Client: The site on the bacterial mRNA interferase HigB mixes hydrophobic side chains with histidines, positive charges and the polar backbone of loops. How does a small protein cover the greasy parts while giving the polar groups partners in place of water?

The target sequence is: MKVHLIKKQSIEDYVVKNARARASFEIWLSILKRADWNEPSEIVSTFNKADIIGKGTNRVVFNIAGNNYRMICKYHFGATRVHLFIQWIGTHAEYTKLCNEGKQFDINNY

The starting minibinder, 64 residues long, is: MAKFTEEELFGLQDDLEDIYYFAEDYGISREKVEKIIKKVKKEAKNPHEFISALFEEIEKLIDQ

Predicted structure:
């Protein structure tokens, strides 16, 4: 199934404030456009550094620009599309802080 | 009492179209989505909470 990216404007909002991230997000978007997923494990097959976080939250964390940025998305496998919801974007250090507070499972900035 | 301006509601059209598309892929009718919109609009404090609550309500229907 092709991917339906929801709240895509969140990426633009982030990269206007963090211009060095733009090229890496554009690469991520181009790879996502070519993705064809039928189950969650295929997300990691496409993005080998992605981390499907537990607790039944349907959340995946993408590495953007190597170890510089993290993006939390929520996924739903529908009848014809995988719906991917951008929940949070930040630096690796900010993601570490988020995890220390246990917020990675429910944060939604977008 | 209105919690959002008309300009704020207009700016949400892309997000609303995403919600309808998401719901449709799970066989949830536009009529049911409209009812959820009315419910959430009464309780949401701002446009972000409004859109987030809409996605959450649809997620609950999918997970039932």
């Amino acid at each position: 199934m092709k991917v339906h990216l929801i709240k895509k404007q969140s990426i633009e909002d982030y990269v206007v404030k963090n211009a060095r991230a733009r090229a890496s997000f554009e690469i991520w978007l181009s790879i996502l456009k070519r993705a064809d997923w039928n189950e969650p494990s295929e997300i990691v097959s496409t993005f080998n550094k992605a981390d499907i976080i537990g607790k039944g939250t349907n959340r995946v964390v993408f590495n953007i620009a190597g170890n510089n940025y993290r993006m939390i998305c929520k996924y739903h496998f529908g009848a014809t599309r995988v719906h991917l919801f951008i929940q949070w974007i930040g630096t690796h250090a900010e993601y570490t802080k988020l995890c220390n507070e246990g917020k990675q499972f429910d944060i939604n900035n977008y | 009492m209105a919690k959002f301006t008309e300009e704020e509601l207009f700016g949400l059209q892309d997000d609303l179209e995403d919600i309808y598309y998401f719901a449709e892929d799970y066989g949830i009718s536009r009529e049911k989505v409209e009812k959820i919109i009315k419910k959430v609009k009464k309780e949401a404090k701002n446009p972000h909470e409004f859109i987030s609550a809409l996605f959450e309500e649809i997620e609950k229907l999918i997970d039932q």

Consultant: All structures and outcomes here are computed rather than measured, so real binding may differ. The binder meets HigB with helices 1 and 3. On helix 1, Asp18 and Tyr21 touch target His4, Phe22 lies against target His76, His83 and Phe85, and Asp25 and Tyr26 meet the target loop that begins at Gly78. On helix 3, His48 and Ser52 reach target Asn108, Phe55 rests on target Ile6 and Phe85, and Glu59 pairs with target Lys74. Each step is judged against the best design so far.

Client: What does the binder swap p.Phe22Asp do?

Consultant: It is predicted to bind worse. The phenyl ring covers target His76, His83 and Phe85, and with aspartate the model finds no reliable placement for the binder. A short, charged side chain probably covers those rings poorly and is costly to pull out of water.

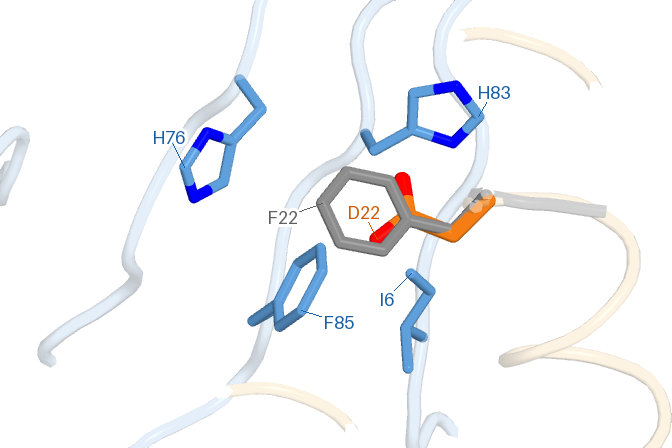
The swap p.Phe22Asp overlaid on the earlier pose, with the old side chain gray, the new one orange, and target Ile6, His76, His83 and Phe85 blue. The close-ups each come from a single predicted structure, whose polar contacts are dashed; the text counts only contacts that most of the models share.

Client: And p.Tyr26Arg, a turn further along helix 1?

Consultant: Predicted binding is stronger, and the swap is kept. Tyrosine leans on target His76 and Gly78 and hydrogen-bonds to the backbone of Phe77 and Gly78, whereas arginine hydrogen-bonds to His76. Binder Phe55 also shifts from target Ile6 toward Lys74 and His76. These exchanges do not clearly explain the gain.

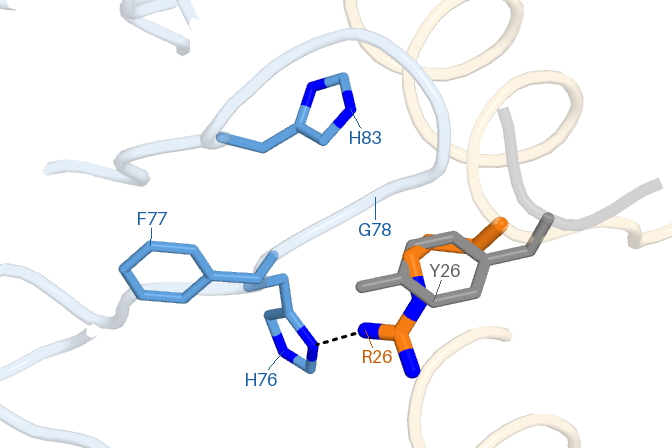
The swap p.Tyr26Arg beside target His76, Phe77, Gly78 and His83.

Client: What about p.Asp25Glu?

Consultant: That is expected to hurt badly. Asp25 nestles against the target loop, hydrogen-bonding to the backbone of Ala79, Thr80 and Arg81 and to the side chains of Thr80 and His83. Glutamate keeps the charge but yields no trustworthy complex. Its extra methylene likely carries the carboxylate out of this closely spaced network.

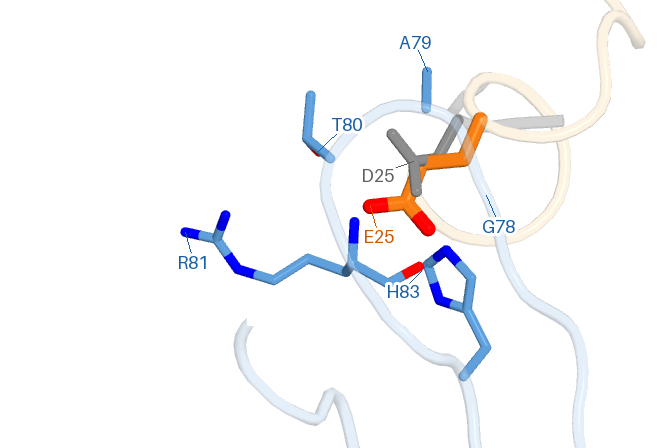
An overlay of p.Asp25Glu on the earlier pose, with target Gly78 through Arg81 and His83.

Client: How does p.Tyr21Asp fare?

Consultant: It is much less likely to bind, by the model. Tyr21 rests against target His4 and Arg81 and hydrogen-bonds to the arginine, while the variant cannot be placed with confidence. Aspartate could in principle pair with arginine, but presumably lacks the reach and broad face of the ring.

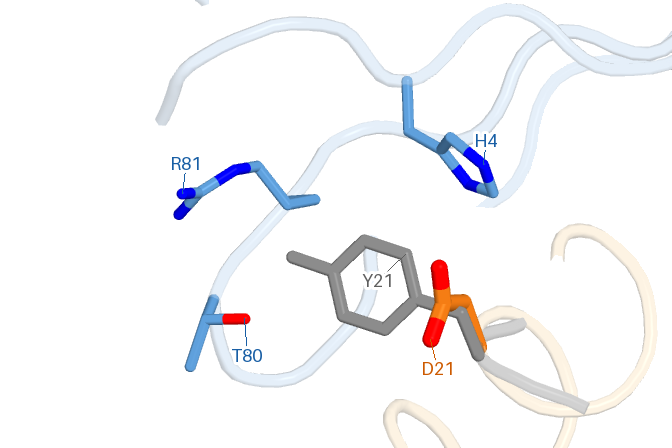
An overlay of p.Tyr21Asp on the earlier pose, with target His4, Thr80 and Arg81.

Client: What happens with p.Asp18Met?

Consultant: Predicted binding is far weaker. Asp18 touches target His4 and Ile6 and hydrogen-bonds to the histidine. With methionine the binder's position becomes uncertain, perhaps because a thioether is a poor substitute for a polar anchor on this strand.

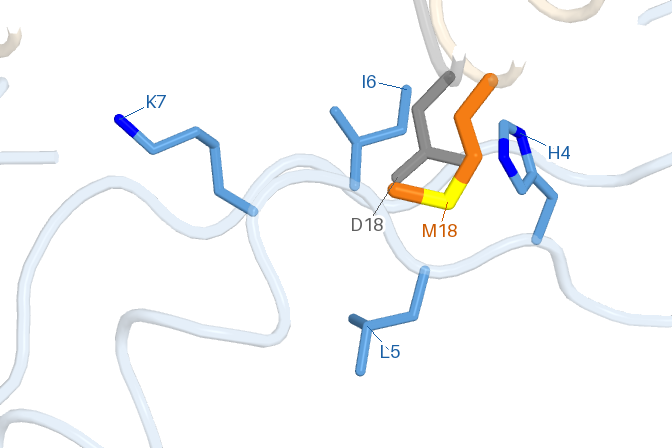
An overlay of p.Asp18Met on the earlier pose, with target His4, Leu5, Ile6 and Lys7.

Client: Over on helix 3, what does p.Phe55Val do?

Consultant: It is expected to enhance affinity, so Val55 joins Arg26 in the best design so far. Phenylalanine contacts target Lys74, His76 and Phe85, and valine keeps only Phe85. Meanwhile, binder Phe22 picks up contact with target Phe85, and binder Ser52 loses a hydrogen bond to the backbone of target Tyr110. A compact side chain may let its neighbours settle more comfortably.

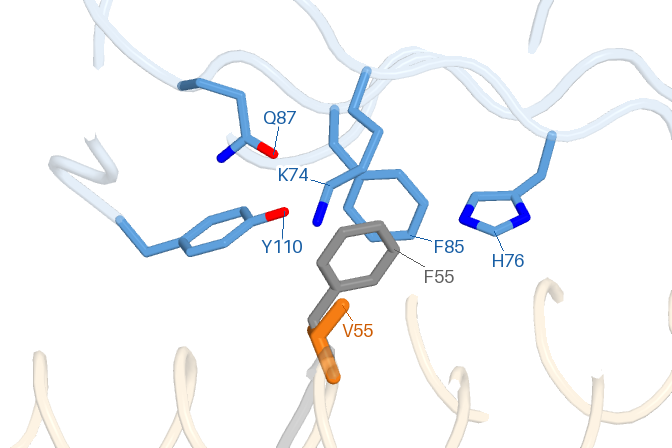
The swap p.Phe55Val among target Lys74, His76, Phe85, Gln87 and Tyr110.

Client: With Val55 in place, what about p.Phe22Asn?

Consultant: The variant is predicted to bind far worse. Phe22 now sits among target Ile6, His76, His83 and Phe85, and asparagine gives no dependable arrangement. Since asparagine is neutral, the trouble here seems to go beyond charge, probably to lost nonpolar surface.

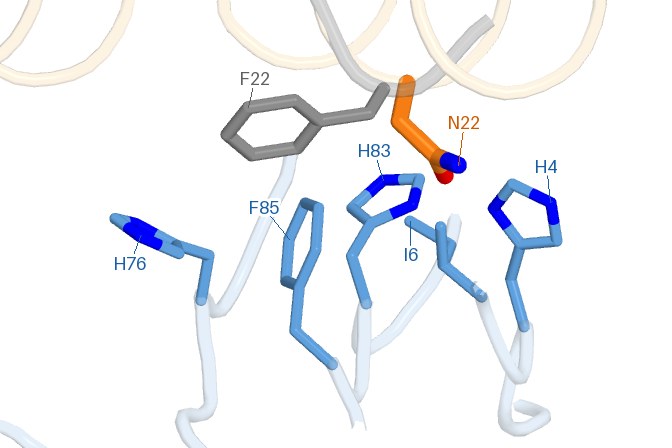
An overlay of p.Phe22Asn on the earlier pose, with target His4, Ile6, His76, His83 and Phe85.

Client: And p.Phe22Leu?

Consultant: This is expected to reduce affinity sharply. Leucine is hydrophobic, yet no convincing fit replaces the ring's contacts with the target histidines and Phe85. That suggests the patch selects for size and flatness as well as greasiness.

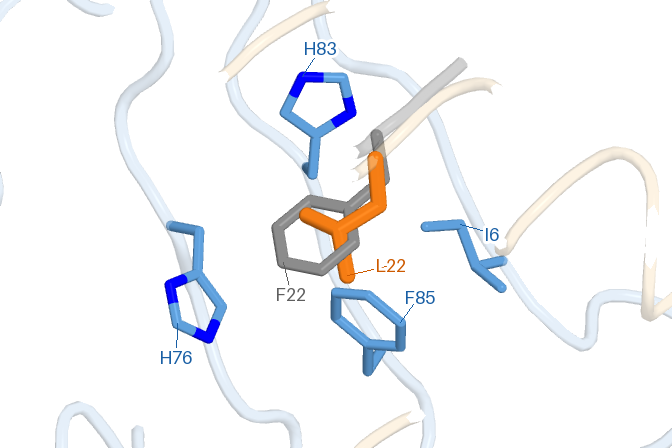
An overlay of p.Phe22Leu on the earlier pose, with target Ile6, His76, His83 and Phe85.

Client: What comes of p.Asp25Leu?

Consultant: Predicted binding is much weaker, and the binding geometry is unresolved. Leucine branches much as aspartate does, but its side chain cannot accept hydrogen bonds. It would likely cover the target loop's backbone while leaving those polar groups without a partner.

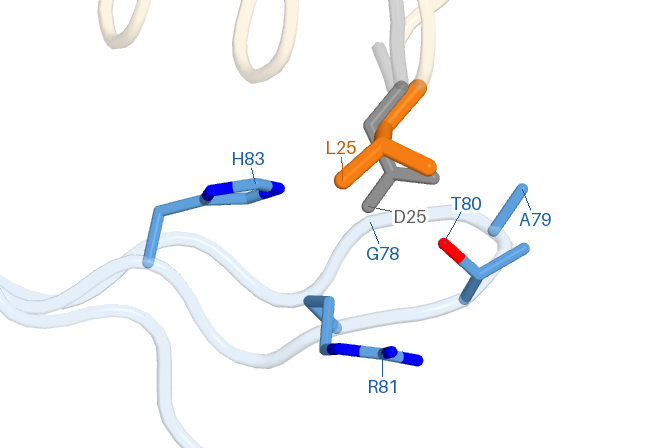
An overlay of p.Asp25Leu on the earlier pose, with target Gly78 through Arg81 and His83.

Client: How does p.Tyr21Asp behave now that the design carries Val55?

Consultant: Again it is predicted to bind far worse. Here the tyrosine touches target His83 as well as His4 and Arg81, and aspartate leaves the complex uncertain. The change on helix 3 apparently does not make this ring dispensable.

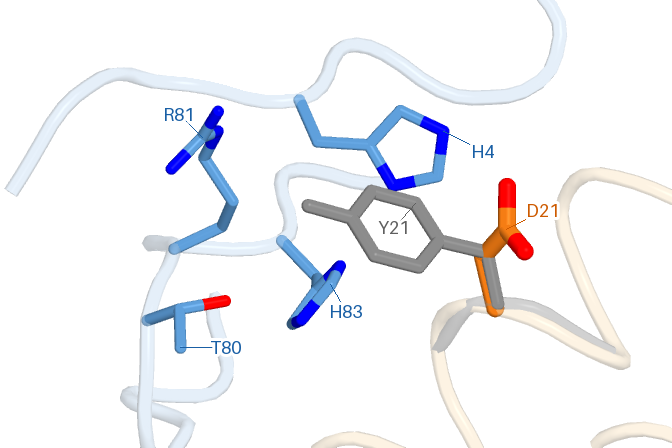
An overlay of p.Tyr21Asp on the earlier pose, with target His4, Thr80, Arg81 and His83.

Client: What is the effect of p.Ser52Asn on helix 3?

Consultant: Predicted binding is about the same, so serine stays. Asparagine keeps the hydrogen bond to target Asn108, rests against that residue, and adds bonds to its backbone and to target Lys7. Binder Ile51 also meets Lys7, but binder Asp15 loses its salt bridge to it. The gains and the loss may simply cancel.

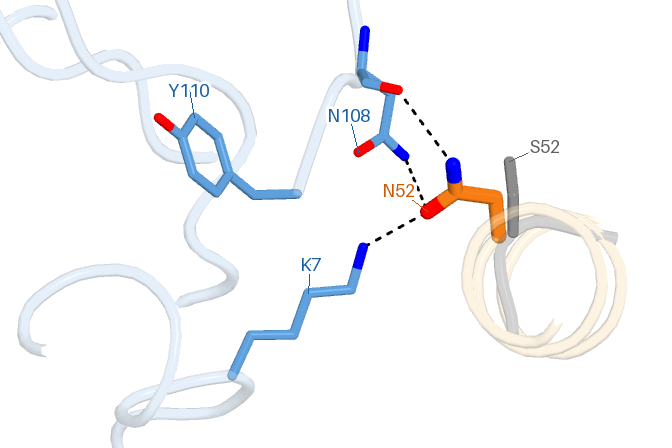
The swap p.Ser52Asn near target Lys7, Asn108 and Tyr110.

Client: And p.Asp25Thr?

Consultant: By the model, binding is far less likely. Aspartate's network with the target loop gives way to an unreliable placement. Threonine is polar, but its short, neutral side chain probably cannot gather the loop's hydrogen-bond donors as a carboxylate does.

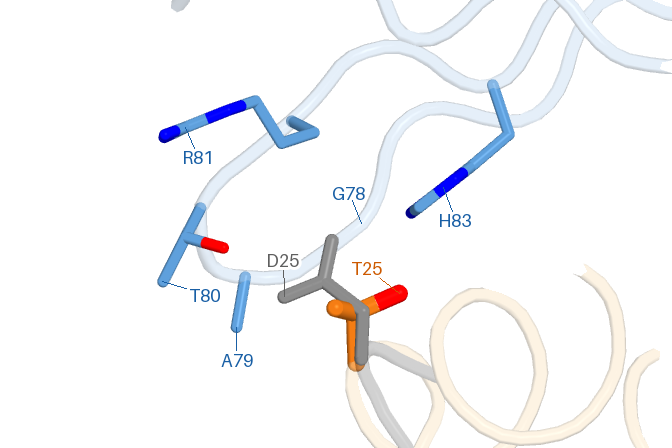
An overlay of p.Asp25Thr on the earlier pose, with target Gly78 through Arg81 and His83.

Client: What does p.Phe22Gln bring?

Consultant: It is expected to hurt greatly, and no credible docking emerges. Glutamine reaches further than asparagine, but a flexible, polar side chain seems a poor replacement for a rigid ring against target Ile6, His76, His83 and Phe85.

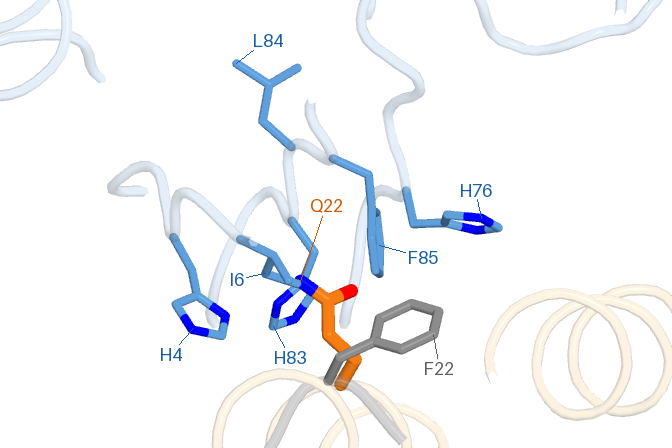
An overlay of p.Phe22Gln on the earlier pose, with target residues including Ile6, His76, His83 and Phe85.

Client: How about p.Val55Met?

Consultant: It is predicted to bind worse, so valine stays. Both side chains touch target Phe85, so the contacts alone do not explain the difference. With valine also preferred over phenylalanine, one reading is that extra length buys nothing here, while a flexible methionine costs more to hold still.

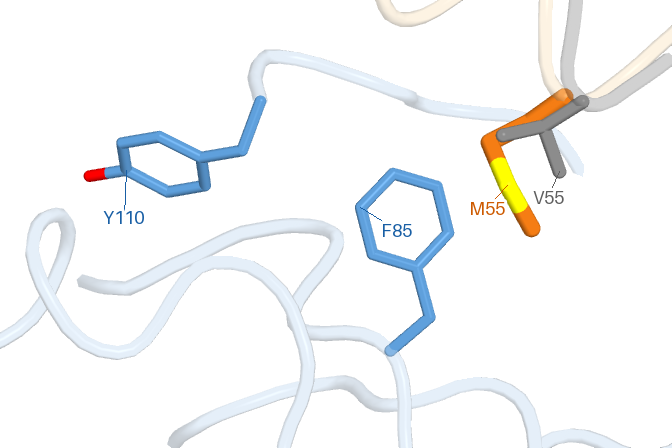
The swap p.Val55Met next to target Phe85 and Tyr110.

Client: Back on helix 1, what about p.Asp15Pro?

Consultant: A large drop in affinity is expected. Asp15 forms a salt bridge with target Lys7, and the proline variant has no well-defined place on the target. Proline removes the charge and lacks the backbone amide hydrogen that helices use, and this step cannot separate those possible causes.

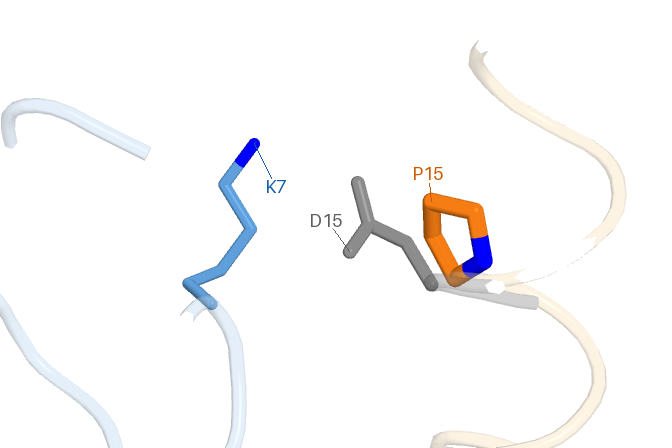
An overlay of p.Asp15Pro on the earlier pose, with target Lys7.

Client: What happens with p.Phe22Tyr?

Consultant: Predicted binding is far weaker. Tyrosine adds only a hydroxyl to the ring lying among target Ile6, His76, His83 and Phe85, yet the model loses confidence in the complex. There may be neither room nor a hydrogen-bond partner at the ring's tip.

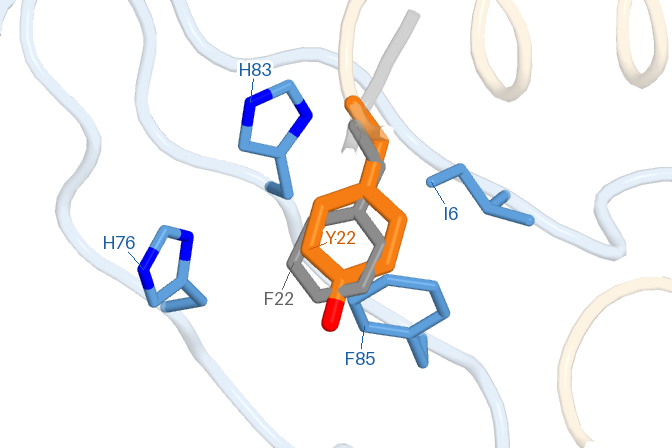
The swap p.Phe22Tyr with target Ile6, His76, His83 and Phe85.

Client: And p.Arg26Phe?

Consultant: It is predicted to bind far better, and Phe26 is carried forward. Arginine's hydrogen bond to target His76 is replaced by a ring lying against His76, Phe77 and Gly78. Elsewhere, binder His48 gains packing against target Asn108, while binder Tyr21 loses its packing against target Arg81. Phenylalanine plausibly covers this surface without having to strip water from a charge or from the original tyrosine's hydroxyl.

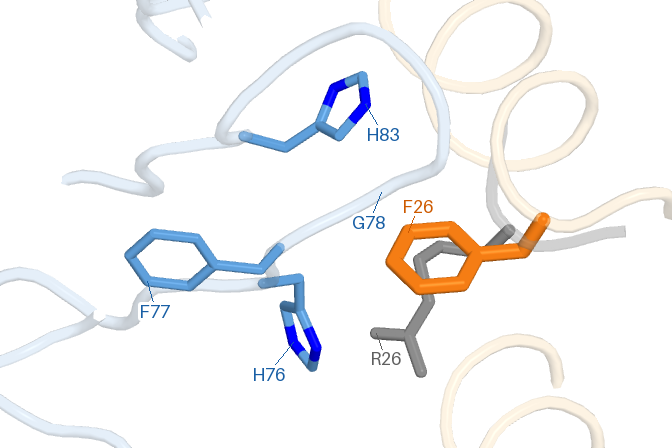
The swap p.Arg26Phe beside target His76, Phe77, Gly78 and His83.

Client: With Phe26 nearby, how does p.Phe22Leu fare?

Consultant: It is still expected to reduce affinity severely. Phe22 continues to cover target His76, His83 and Phe85, and leucine again gives no reliable complex. The neighbouring ring apparently cannot take over that job.

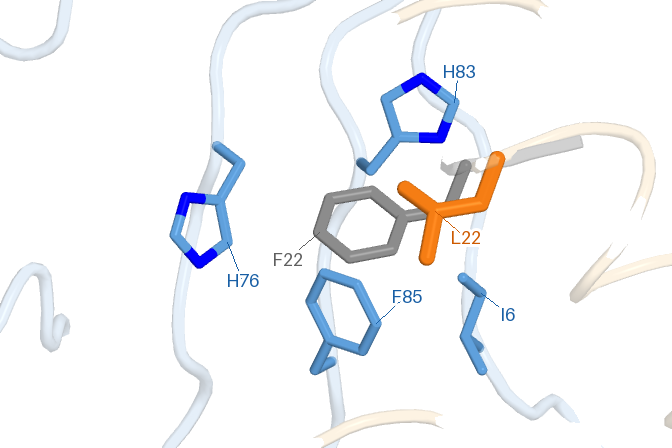
The swap p.Phe22Leu with target Ile6, His76, His83 and Phe85.

Client: What does p.Asp18Lys do?

Consultant: Predicted binding is weaker, so aspartate stays. Lysine still touches target His4 and Ile6, but hydrogen-bonds to the backbone of Leu5 instead of to His4. Binder Asp15 and Ile19 gain contact with target Ile6, and Asp15 trades its salt bridge and packing with target Lys7 for a bond to that residue's backbone. Binder Tyr21 also loses its hydrogen bond to target Arg81. Reversing the charge seems to unsettle the nearby polar pairings, though keeping a hydrogen bond to the strand may soften the cost compared with methionine.

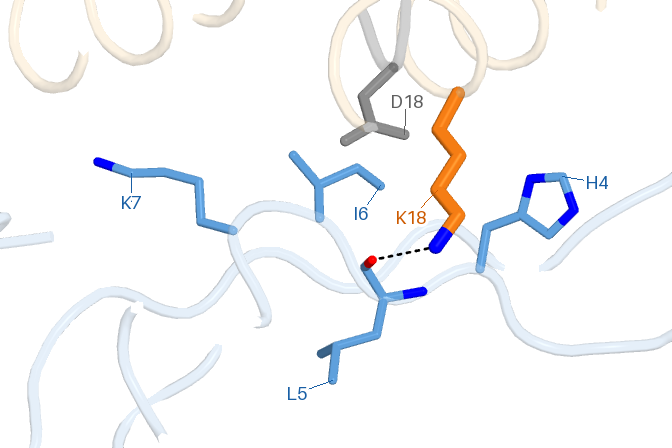
The swap p.Asp18Lys alongside target His4, Leu5, Ile6 and Lys7.

Client: Which design comes out best overall?

Consultant: The one carrying p.Tyr26Phe + p.Phe55Val relative to the start. It is predicted to bind far better than the starting design, with a confidently modelled interface.

Its sequence is: MAKFTEEELFGLQDDLEDIYYFAEDFGISREKVEKIIKKVKKEAKNPHEFISALVEEIEKLIDQ

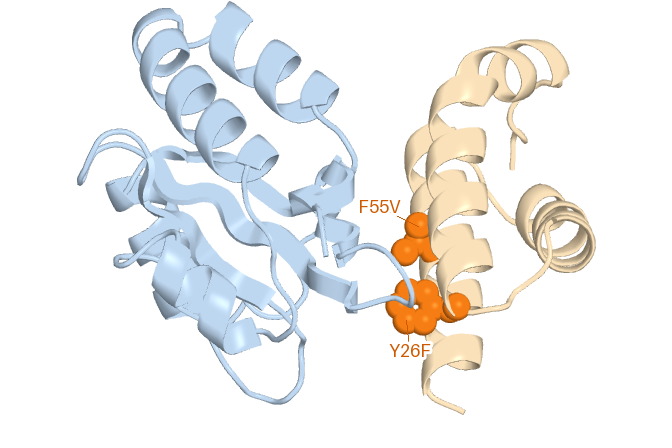
The whole final complex, with the target pale blue, the binder pale orange, and the side chains from p.Tyr26Phe + p.Phe55Val as orange spheres.

Client: So what does this target want from a binder?

Consultant: The predictions favor an interface carried by helix 1. At its centre are Phe22, a plain aromatic ring on target His76, His83 and Phe85, and Asp25, a short carboxylate fitted to the loop from Gly78 to Arg81. Around them, they favor Tyr21 and Asp18 against target His4, and Asp15 paired with target Lys7, although only proline tests that position. At binder position 26, phenylalanine is preferred to arginine or tyrosine.

On helix 3, they favor a compact hydrophobic valine at position 55, while position 52 accepts serine or asparagine. Binder His48 contacts the target's tail and Glu59 meets target Lys74 and His76, but no swap tests their importance.

The predictions argue against a smaller or more polar side chain at binder position 22, even tyrosine, and against lengthening or neutralizing Asp25. They also disfavor aspartate at 21, methionine or lysine at 18, proline at 15 and extra bulk at 55. At the centre of this site, even a close chemical relative appears to be a poor substitute for the side chain that fits.